User: I have a nanobody designed against a putative conserved secreted protein from an unclassified Synechococcus.

Target: MLALLASALVSLGEQDAWTNCLYNNKSIACRRQFLCTEAPCGVFKLEWIDGLSDVFTLQRPGVAKNVGFYSDSRGGEWMLRGYAGSFALKNLQNHNTIIFAMTLSQCRTSGLSDLCE

Starting nanobody: QVQLVESGGGSVQAGGSLRLSCAASGNSLDDFAVGWFRQAPGKEREGVAALIPFIESAYYADSVKGRFTVSLDNAKNTVYLQMNSLKPEDTALYYCAAARRIRVDGLLRASDYDYWGQGTQVTVSA

A model of the two together, with the target as the first chain:
Amino acid sequence: MLALLASALVSLGEQDAWTNCLYNNKSIACRRQFLCTEAPCGVFKLEWIDGLSDVFTLQRPGVAKNVGFYSDSRGGEWMLRGYAGSFALKNLQNHNTIIFAMTLSQCRTSGLSDLCE
Amino acid sequence: QVQLVESGGGSVQAGGSLRLSCAASGNSLDDFAVGWFRQAPGKEREGVAALIPFIESAYYADSVKGRFTVSLDNAKNTVYLQMNSLKPEDTALYYCAAARRIRVDGLLRASDYDYWGQGTQVTVSA
């Protein structure tokens, strides 16, 4: 049996394709990489086309199913909100914002699977 | 689902100002993109301005940049369109709309919006 196992496909090191993202309402390409061995995954990296990156770690879920609270590696705290086909992050201290997307398949294997269409 | 009710339309001379309101009920606007659209008689609806309430990011059609401003009152679940320096060509029926899908390239495209208010008339006389 060489069929893929869904839980085994939450791969360390696999990255999304580059997509159009927003950082503070300005377009920039970004891609996401999950940093877990198993689903659901509460840790992901956003890599920006300019070579910078941020790692986001889920700290607690929100009351609504489409909301989660994340920290970045520099002590920033963020609220994530899911939409159909995309996600928004808002920094709770400095109000920086990010919009990024993921494919349906990637969404369903993430720690955000309740937000997928 | 979200229900949208516009208010604040009226008649004003060119150069004047109006503020439109879009009050939402049934769901938080933080879960949507909100757009303002307008339709003059015999024309298709056109996007005027849009807001992503959660991140408070605003987008404007070139014809209104510098004159119109969108804003959010989260406590009232209401989006506003402040219209300054009004011109006769701004005369139209103005609609508030909401979309659960956010497509950055489509924030001013009416076909991407699923929920619509009834409209409020703005008339600008020369």

How does it sit?

Model: It lies across the target's strands and neighboring loops. Every structure and outcome here is a computed prediction, untested by experiment. Numbering is sequential along each chain, with no antibody scheme.

In CDR1, Asp30 touches target Arg81 and makes a backbone hydrogen bond to target Tyr83, while Asp31 forms a salt bridge with that arginine and hydrogen-bonds to target Asn66. In CDR2, Phe54 nestles among target Met79, Arg81, Ala88 and Lys90, Ile55 rests on target Thr97 and Ile99, and Tyr59 hydrogen-bonds to target Asn25. In CDR3, Ile102 meets target Tyr83 and Val104 meets target Leu22.

User: The first trial changes the binder's Phe54 to Tyr and Arg100 to Phe. What happens?

Model: It underperforms the starting design in silico by a wide margin, with no reliable placement on the target. Phe54 has largely nonpolar surroundings that may not accommodate a hydroxyl, but the replacement of Arg100, which grazes target residues around Tyr83, could also be responsible.

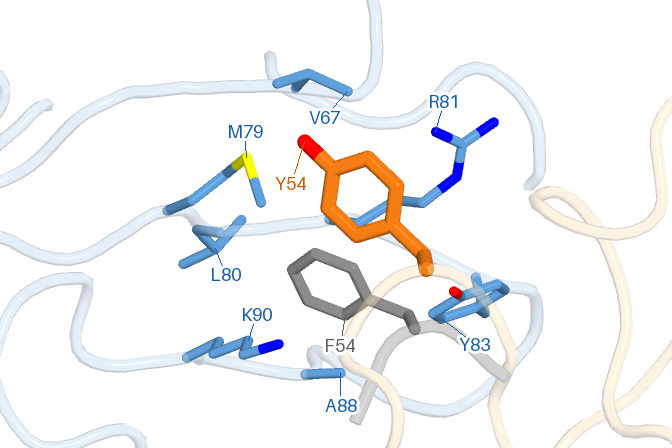
Phe54 to Tyr near target Met79, Arg81, Ala88 and Lys90, with the old side chain gray, the new one orange and target residues blue. These views use one predicted model apiece and draw its polar contacts as dashes; only those that persist from model to model count as bonds in the text.

User: What about Phe54 to Trp with Arg101 to Tyr?

Model: This also underperforms badly in silico, leaving the pose uncertain. Tryptophan may be too bulky for the phenylalanine's site, though losing Arg101, which brushes target Ala84, cannot be ruled out.

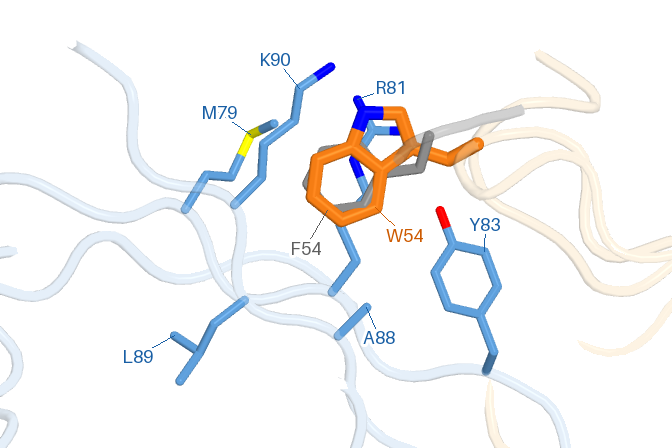
Phe54 to Trp near target Met79, Arg81, Ala88 and Lys90.

User: And Asp31 to Thr with Ile52 to Phe?

Model: The pair heavily underperforms in silico, and no dependable complex emerges. Threonine cannot form the salt bridge to target Arg81, and a ring at CDR2 position 52 might crowd target Tyr83 and Ile99, which isoleucine only skims.

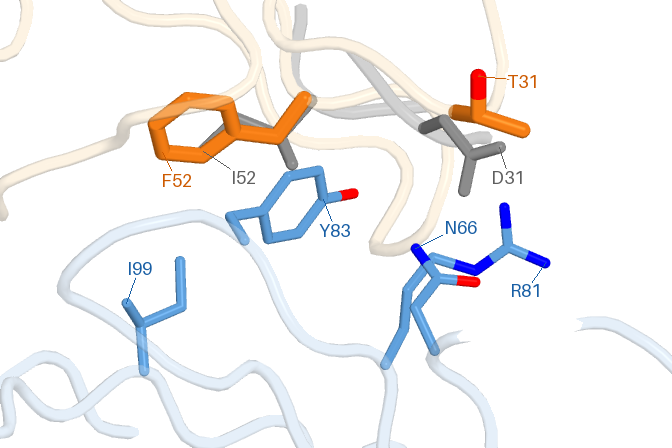
Asp31 to Thr and Ile52 to Phe near target Asn66, Arg81, Tyr83 and Ile99.

User: How does Arg100 to Tyr fare alone?

Model: It underperforms in silico. Arginine lightly touches target Asn66, Gly82, Tyr83 and Ala84, while tyrosine keeps only faint contact with Tyr83 and Ala84. Arginine's reach or charge may suit this edge better, although such weak contacts explain little.

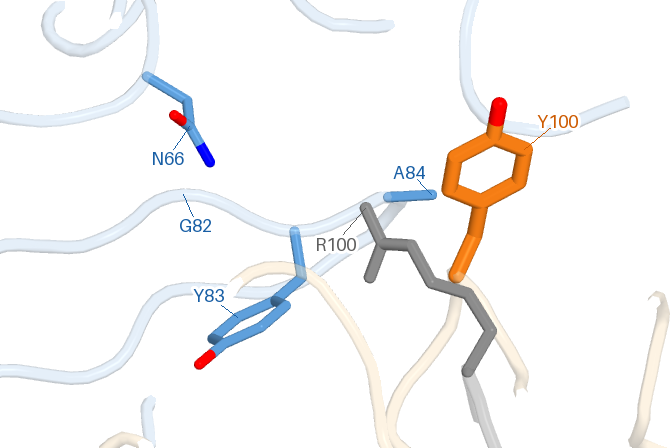
Arg100 to Tyr near target Asn66, Gly82, Tyr83 and Ala84.

User: What does Tyr59 to Phe do?

Model: It outperforms the start in silico and becomes the current lead. Removing the hydroxyl gives up the hydrogen bond to target Asn25, but the ring stays against that residue and now meets target Leu22. Binder Ile102 also gains a backbone hydrogen bond with target Ala84. A nonpolar ring plausibly suits the leucine better.

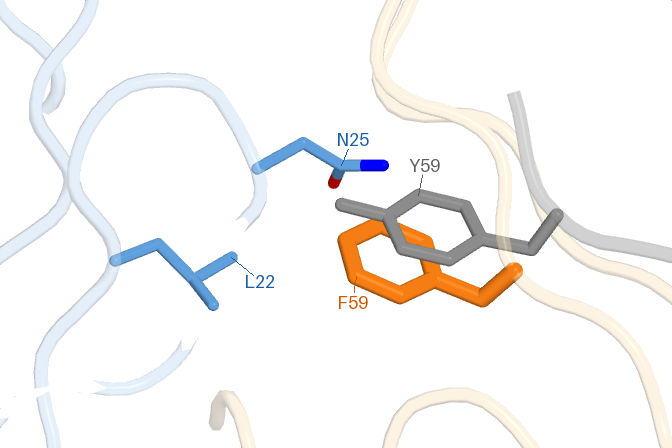
Tyr59 to Phe beside target Leu22 and Asn25.

User: Building on that, Asp30 to Ser and Asp31 to Leu?

Model: In silico, this underperforms the current lead by a long way. The backbone hydrogen bond at position 30 shifts from target Tyr83 to Arg81, and Leu31 loses the bonds to target Arg81 and Asn66. Binder Phe54 also loses its packing against target Lys90. Stripping both acids from beside an arginine is a likely cost, but their shares cannot be separated.

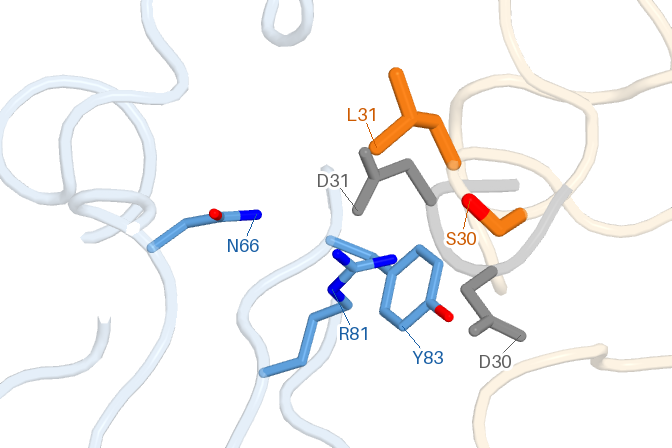
Asp30 to Ser and Asp31 to Leu near target Asn66, Arg81 and Tyr83.

User: What about Ser57 to Arg?

Model: It roughly matches the current lead in silico and is not kept. In CDR2, serine only grazes target Asn25 and Thr97, whereas arginine lies along target Asn24 and Asn25, hydrogen-bonding to Asn25 and the backbone of Asn24. Extra contacts do not automatically improve a design.

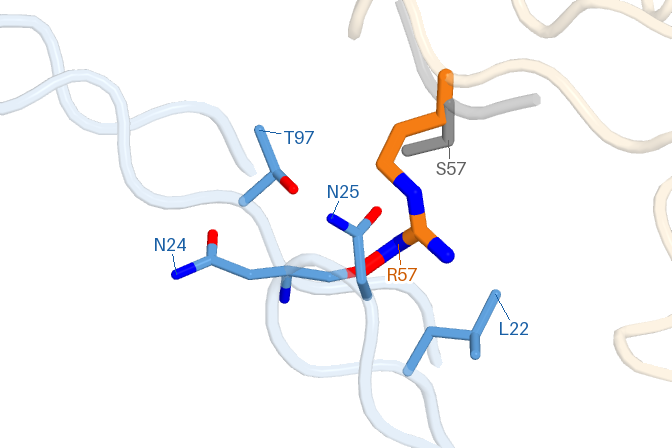
Ser57 to Arg near target Asn24, Asn25 and Thr97.

User: And Ser57 to Arg together with Arg103 to Pro?

Model: This combination outperforms in silico, so both replacements enter the current lead. Arg57 now hydrogen-bonds to target Asn24, Thr97 and the backbone of His95. Position 103 makes no lasting target contact either way, but CDR3 rearranges: Arg101 bonds to the backbone of target Ala84 and Met102, and Ile102 reaches target Ile99, while the loop's earlier backbone bonds to Ala84 disappear. Since Arg57 alone is neutral, the proline makes the difference in this setting, perhaps by shaping the loop.

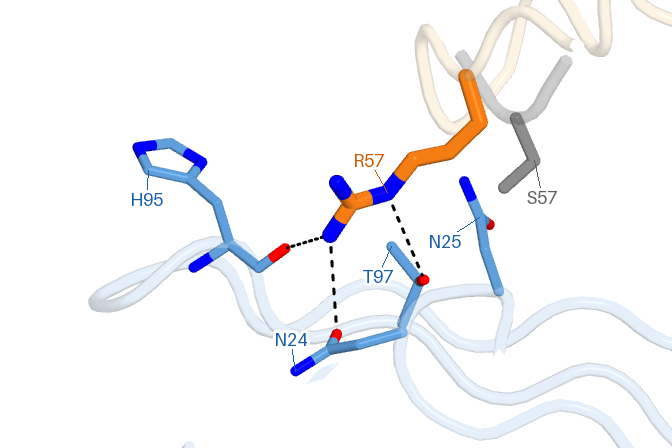
Ser57 to Arg near target Asn24, Asn25, His95 and Thr97.

User: Next is Ala58 to Pro with Ser111 to Glu.

Model: The pair outperforms the current lead in silico and takes its place. Where alanine only brushes target Asn25, Pro58 makes a backbone hydrogen bond to it, as does Arg57. Binder Ile52 settles against target Tyr83 and Phe54 reaches target Leu80, though binder Asp105 loses a hydrogen bond to target Asn20. Proline may steady CDR2. Position 111 stays clear of the target, yet an indirect contribution remains possible.

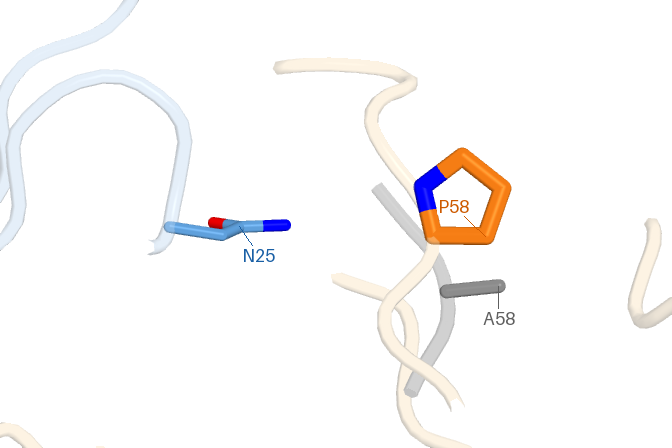
Ala58 to Pro beside target Asn25.

User: How about Arg57 to Thr and Asp105 to Gln?

Model: That underperforms severely in silico, without a trustworthy pose. Threonine is probably too short to span target Asn24, His95 and Thr97 as arginine does. Asp105 in CDR3 only skims target Asn20, but its replacement may contribute too.

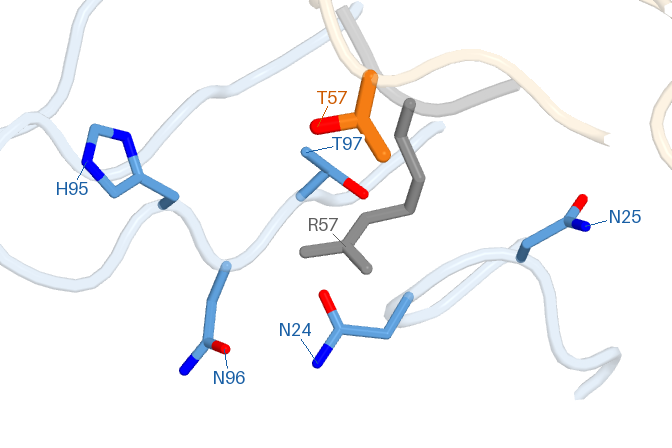
Arg57 to Thr near target Asn24, Asn25, His95 and Thr97.

User: Arg100 to Trp with Ile102 to Met?

Model: Together they underperform greatly in silico. In the current lead, Arg100 rests against target Tyr83 and hydrogen-bonds to the backbone of target Glu117; tryptophan trades this for contact with target Ala84. Met102 still touches target Tyr83 but loses isoleucine's contact with target Ile99 and its backbone bond to target Ser86. Binder Asp30 and Ile52 also lose their hold on that tyrosine, suggesting a disturbance across the loops.

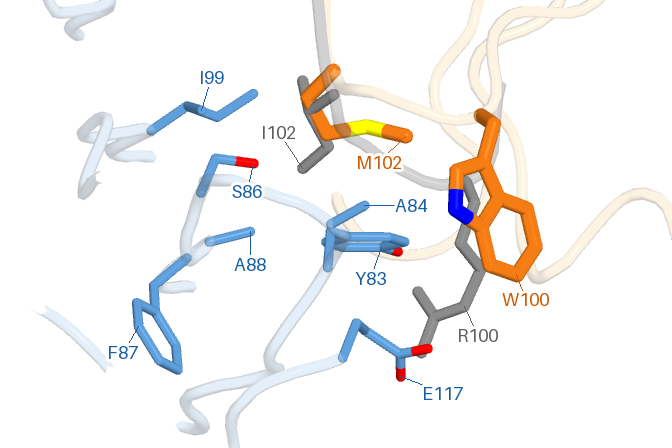
Arg100 to Trp and Ile102 to Met near target Tyr83, Ala84, Ser86, Ile99 and Glu117.

User: What does Arg57 to Gly do by itself?

Model: It underperforms in silico by a large margin. The links to target Asn24, Asn25, His95 and Thr97 vanish. Binder Ile55 and Glu56 find new contacts, but Phe54 slips off target Met79 and Leu80. Arginine, neutral when first introduced, now appears to support CDR2's placement, though glycine's flexibility may add to the loss.

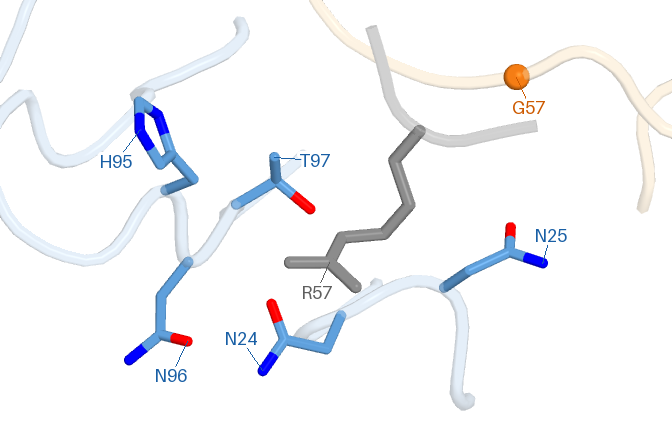
Arg57 to Gly near target Asn24, Asn25, His95 and Thr97.

User: And Arg100 to Asn with Ile102 to Pro?

Model: This variant underperforms in silico. Pro102 preserves the contacts with target Tyr83, Ile99 and Ser86, while the short Asn100 misses target Glu117 and only grazes Tyr83. Binder Asp30 and Ile52 again lose their links to that tyrosine. The contacts point toward position 100, but neither replacement is tested alone.

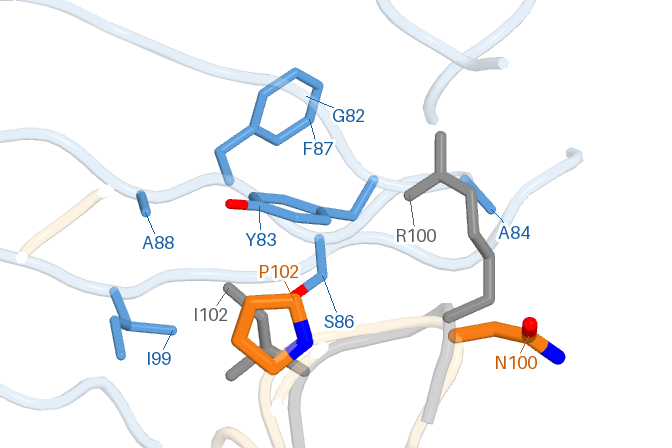
Arg100 to Asn and Ile102 to Pro near target Tyr83, Ser86 and Ile99.

User: What about Ile102 to Asn and Arg109 to Thr?

Model: In silico it underperforms sharply. Asn102 makes a backbone bond with target Ala84 but abandons target Tyr83, Ile99 and Ser86. Binder Arg100 loses target Glu117, and a new salt bridge from binder Asp30 to target Arg81 does not rescue the design. A polar amide probably suits this hydrophobic patch poorly, although position 109, which has no persistent target contact, could act indirectly.

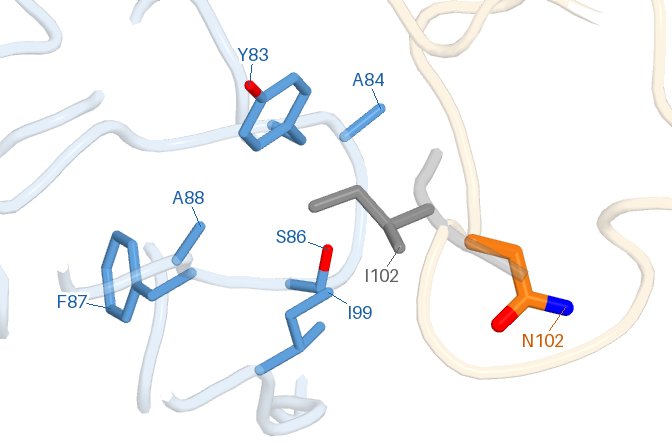
Ile102 to Asn near target Tyr83, Ala84, Ser86 and Ile99.

User: Ile55 to Leu with Pro58 to Lys?

Model: The result underperforms the current lead in silico, and substantially. Leu55 retains target Thr97 and Ile99 and adds Ala88, but Lys58 loses the backbone bond to target Asn25, as does Arg57. Binder Ile52 leaves target Tyr83, and Phe54 leaves target Leu80. These are the contacts that arrive with Pro58 and Glu111, which supports a shaping role for proline without clearing the leucine.

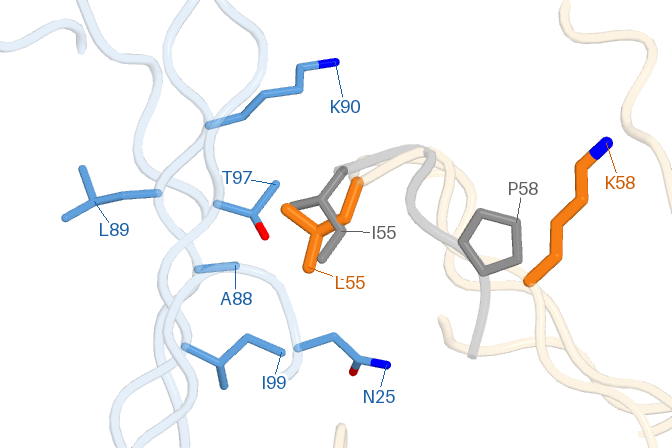
Ile55 to Leu and Pro58 to Lys near target Asn25, Ala88, Thr97 and Ile99.

User: How do Asp31 to His and Ile52 to Val compare?

Model: They come out about level in silico, so the current lead stays. His31 substitutes a hydrogen bond for the salt bridge to target Arg81, and Val52 keeps the contact with target Tyr83, though binder Arg100 loses its bond to target Glu117. A polar partner at 31 thus seems sufficient here, even without a negative charge.

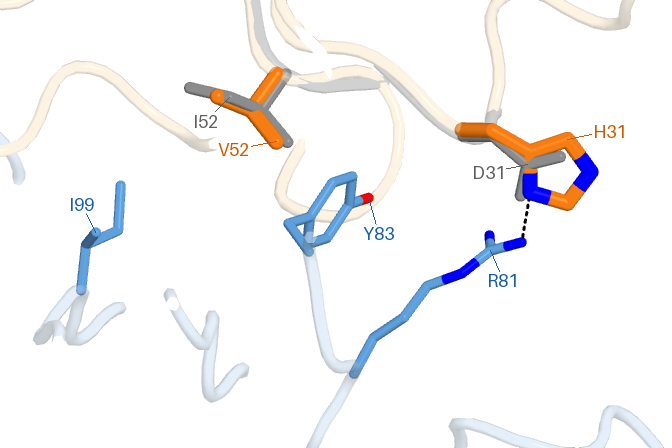
Asp31 to His and Ile52 to Val near target Arg81 and Tyr83.

User: And Phe54 to Gln with Pro58 to Asn?

Model: That underperforms drastically in silico, and its position on the target is unresolved. It removes both the ring lying among target Met79, Leu80, Arg81, Ala88 and Lys90 and the proline beside target Asn25. Lost hydrophobic packing and a looser CDR2 are both plausible causes.

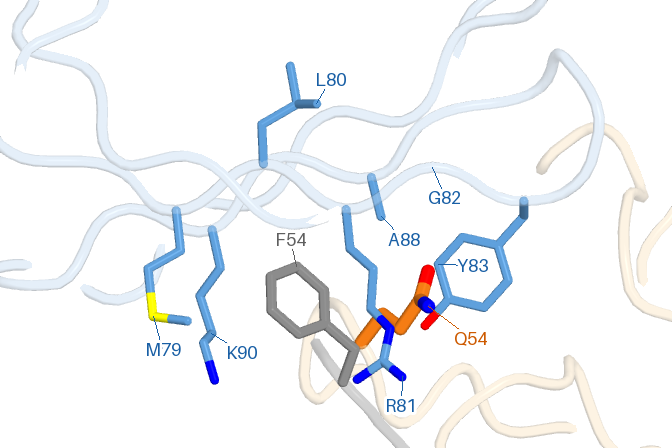
Phe54 to Gln, overlaid on the current lead's pose, near target Met79, Leu80, Arg81, Ala88 and Lys90.

User: Which design is best overall?

Model: The one carrying Ser57 to Arg, Ala58 to Pro, Tyr59 to Phe, Arg103 to Pro and Ser111 to Glu. It far outperforms the start in silico, with a confidently predicted interface.

Final nanobody: QVQLVESGGGSVQAGGSLRLSCAASGNSLDDFAVGWFRQAPGKEREGVAALIPFIERPFYADSVKGRFTVSLDNAKNTVYLQMNSLKPEDTALYYCAAARRIPVDGLLRAEDYDYWGQGTQVTVSA

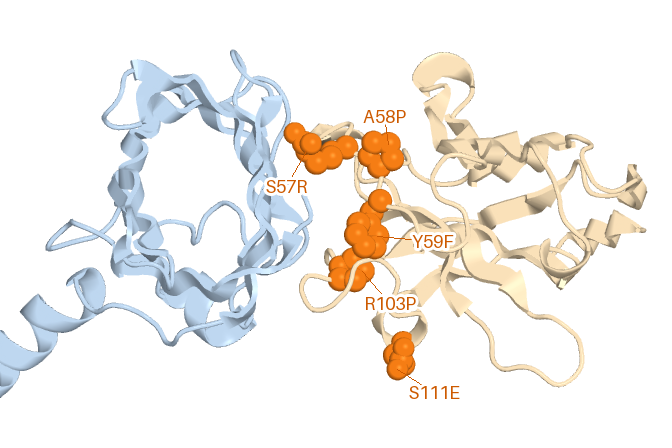
The final complex, with the target pale blue, the binder pale orange and side chains that differ from the start as orange spheres.

User: So what does this target want from a binder?

Model: The predictions favor a hydrophobic center: Phe54 among target Met79, Leu80, Arg81, Ala88 and Lys90, Ile55 on target Thr97 and Ile99, a small branched residue at 52 against target Tyr83, and Ile102 across target Tyr83 and Ile99. Binder Val104 and Leu107 cover target Leu22. Phe is preferred to Tyr at 59, although it is not among the final design's main contacts.

Around that center, they favor Asp or His at 31 facing target Arg81, a long Arg57 reaching target Asn24, Asn25, His95 and Thr97, and Arg100 and Arg101 bonding to the target's backbone. Prolines at 58 and 103 appear to help by shaping the loops.

They disfavor Gly at 57 and Tyr at 100. With less certainty, because the evidence comes from paired replacements, they also argue against larger or more polar residues at 54, a polar residue at 102, removing Pro58, and stripping both acids from CDR1.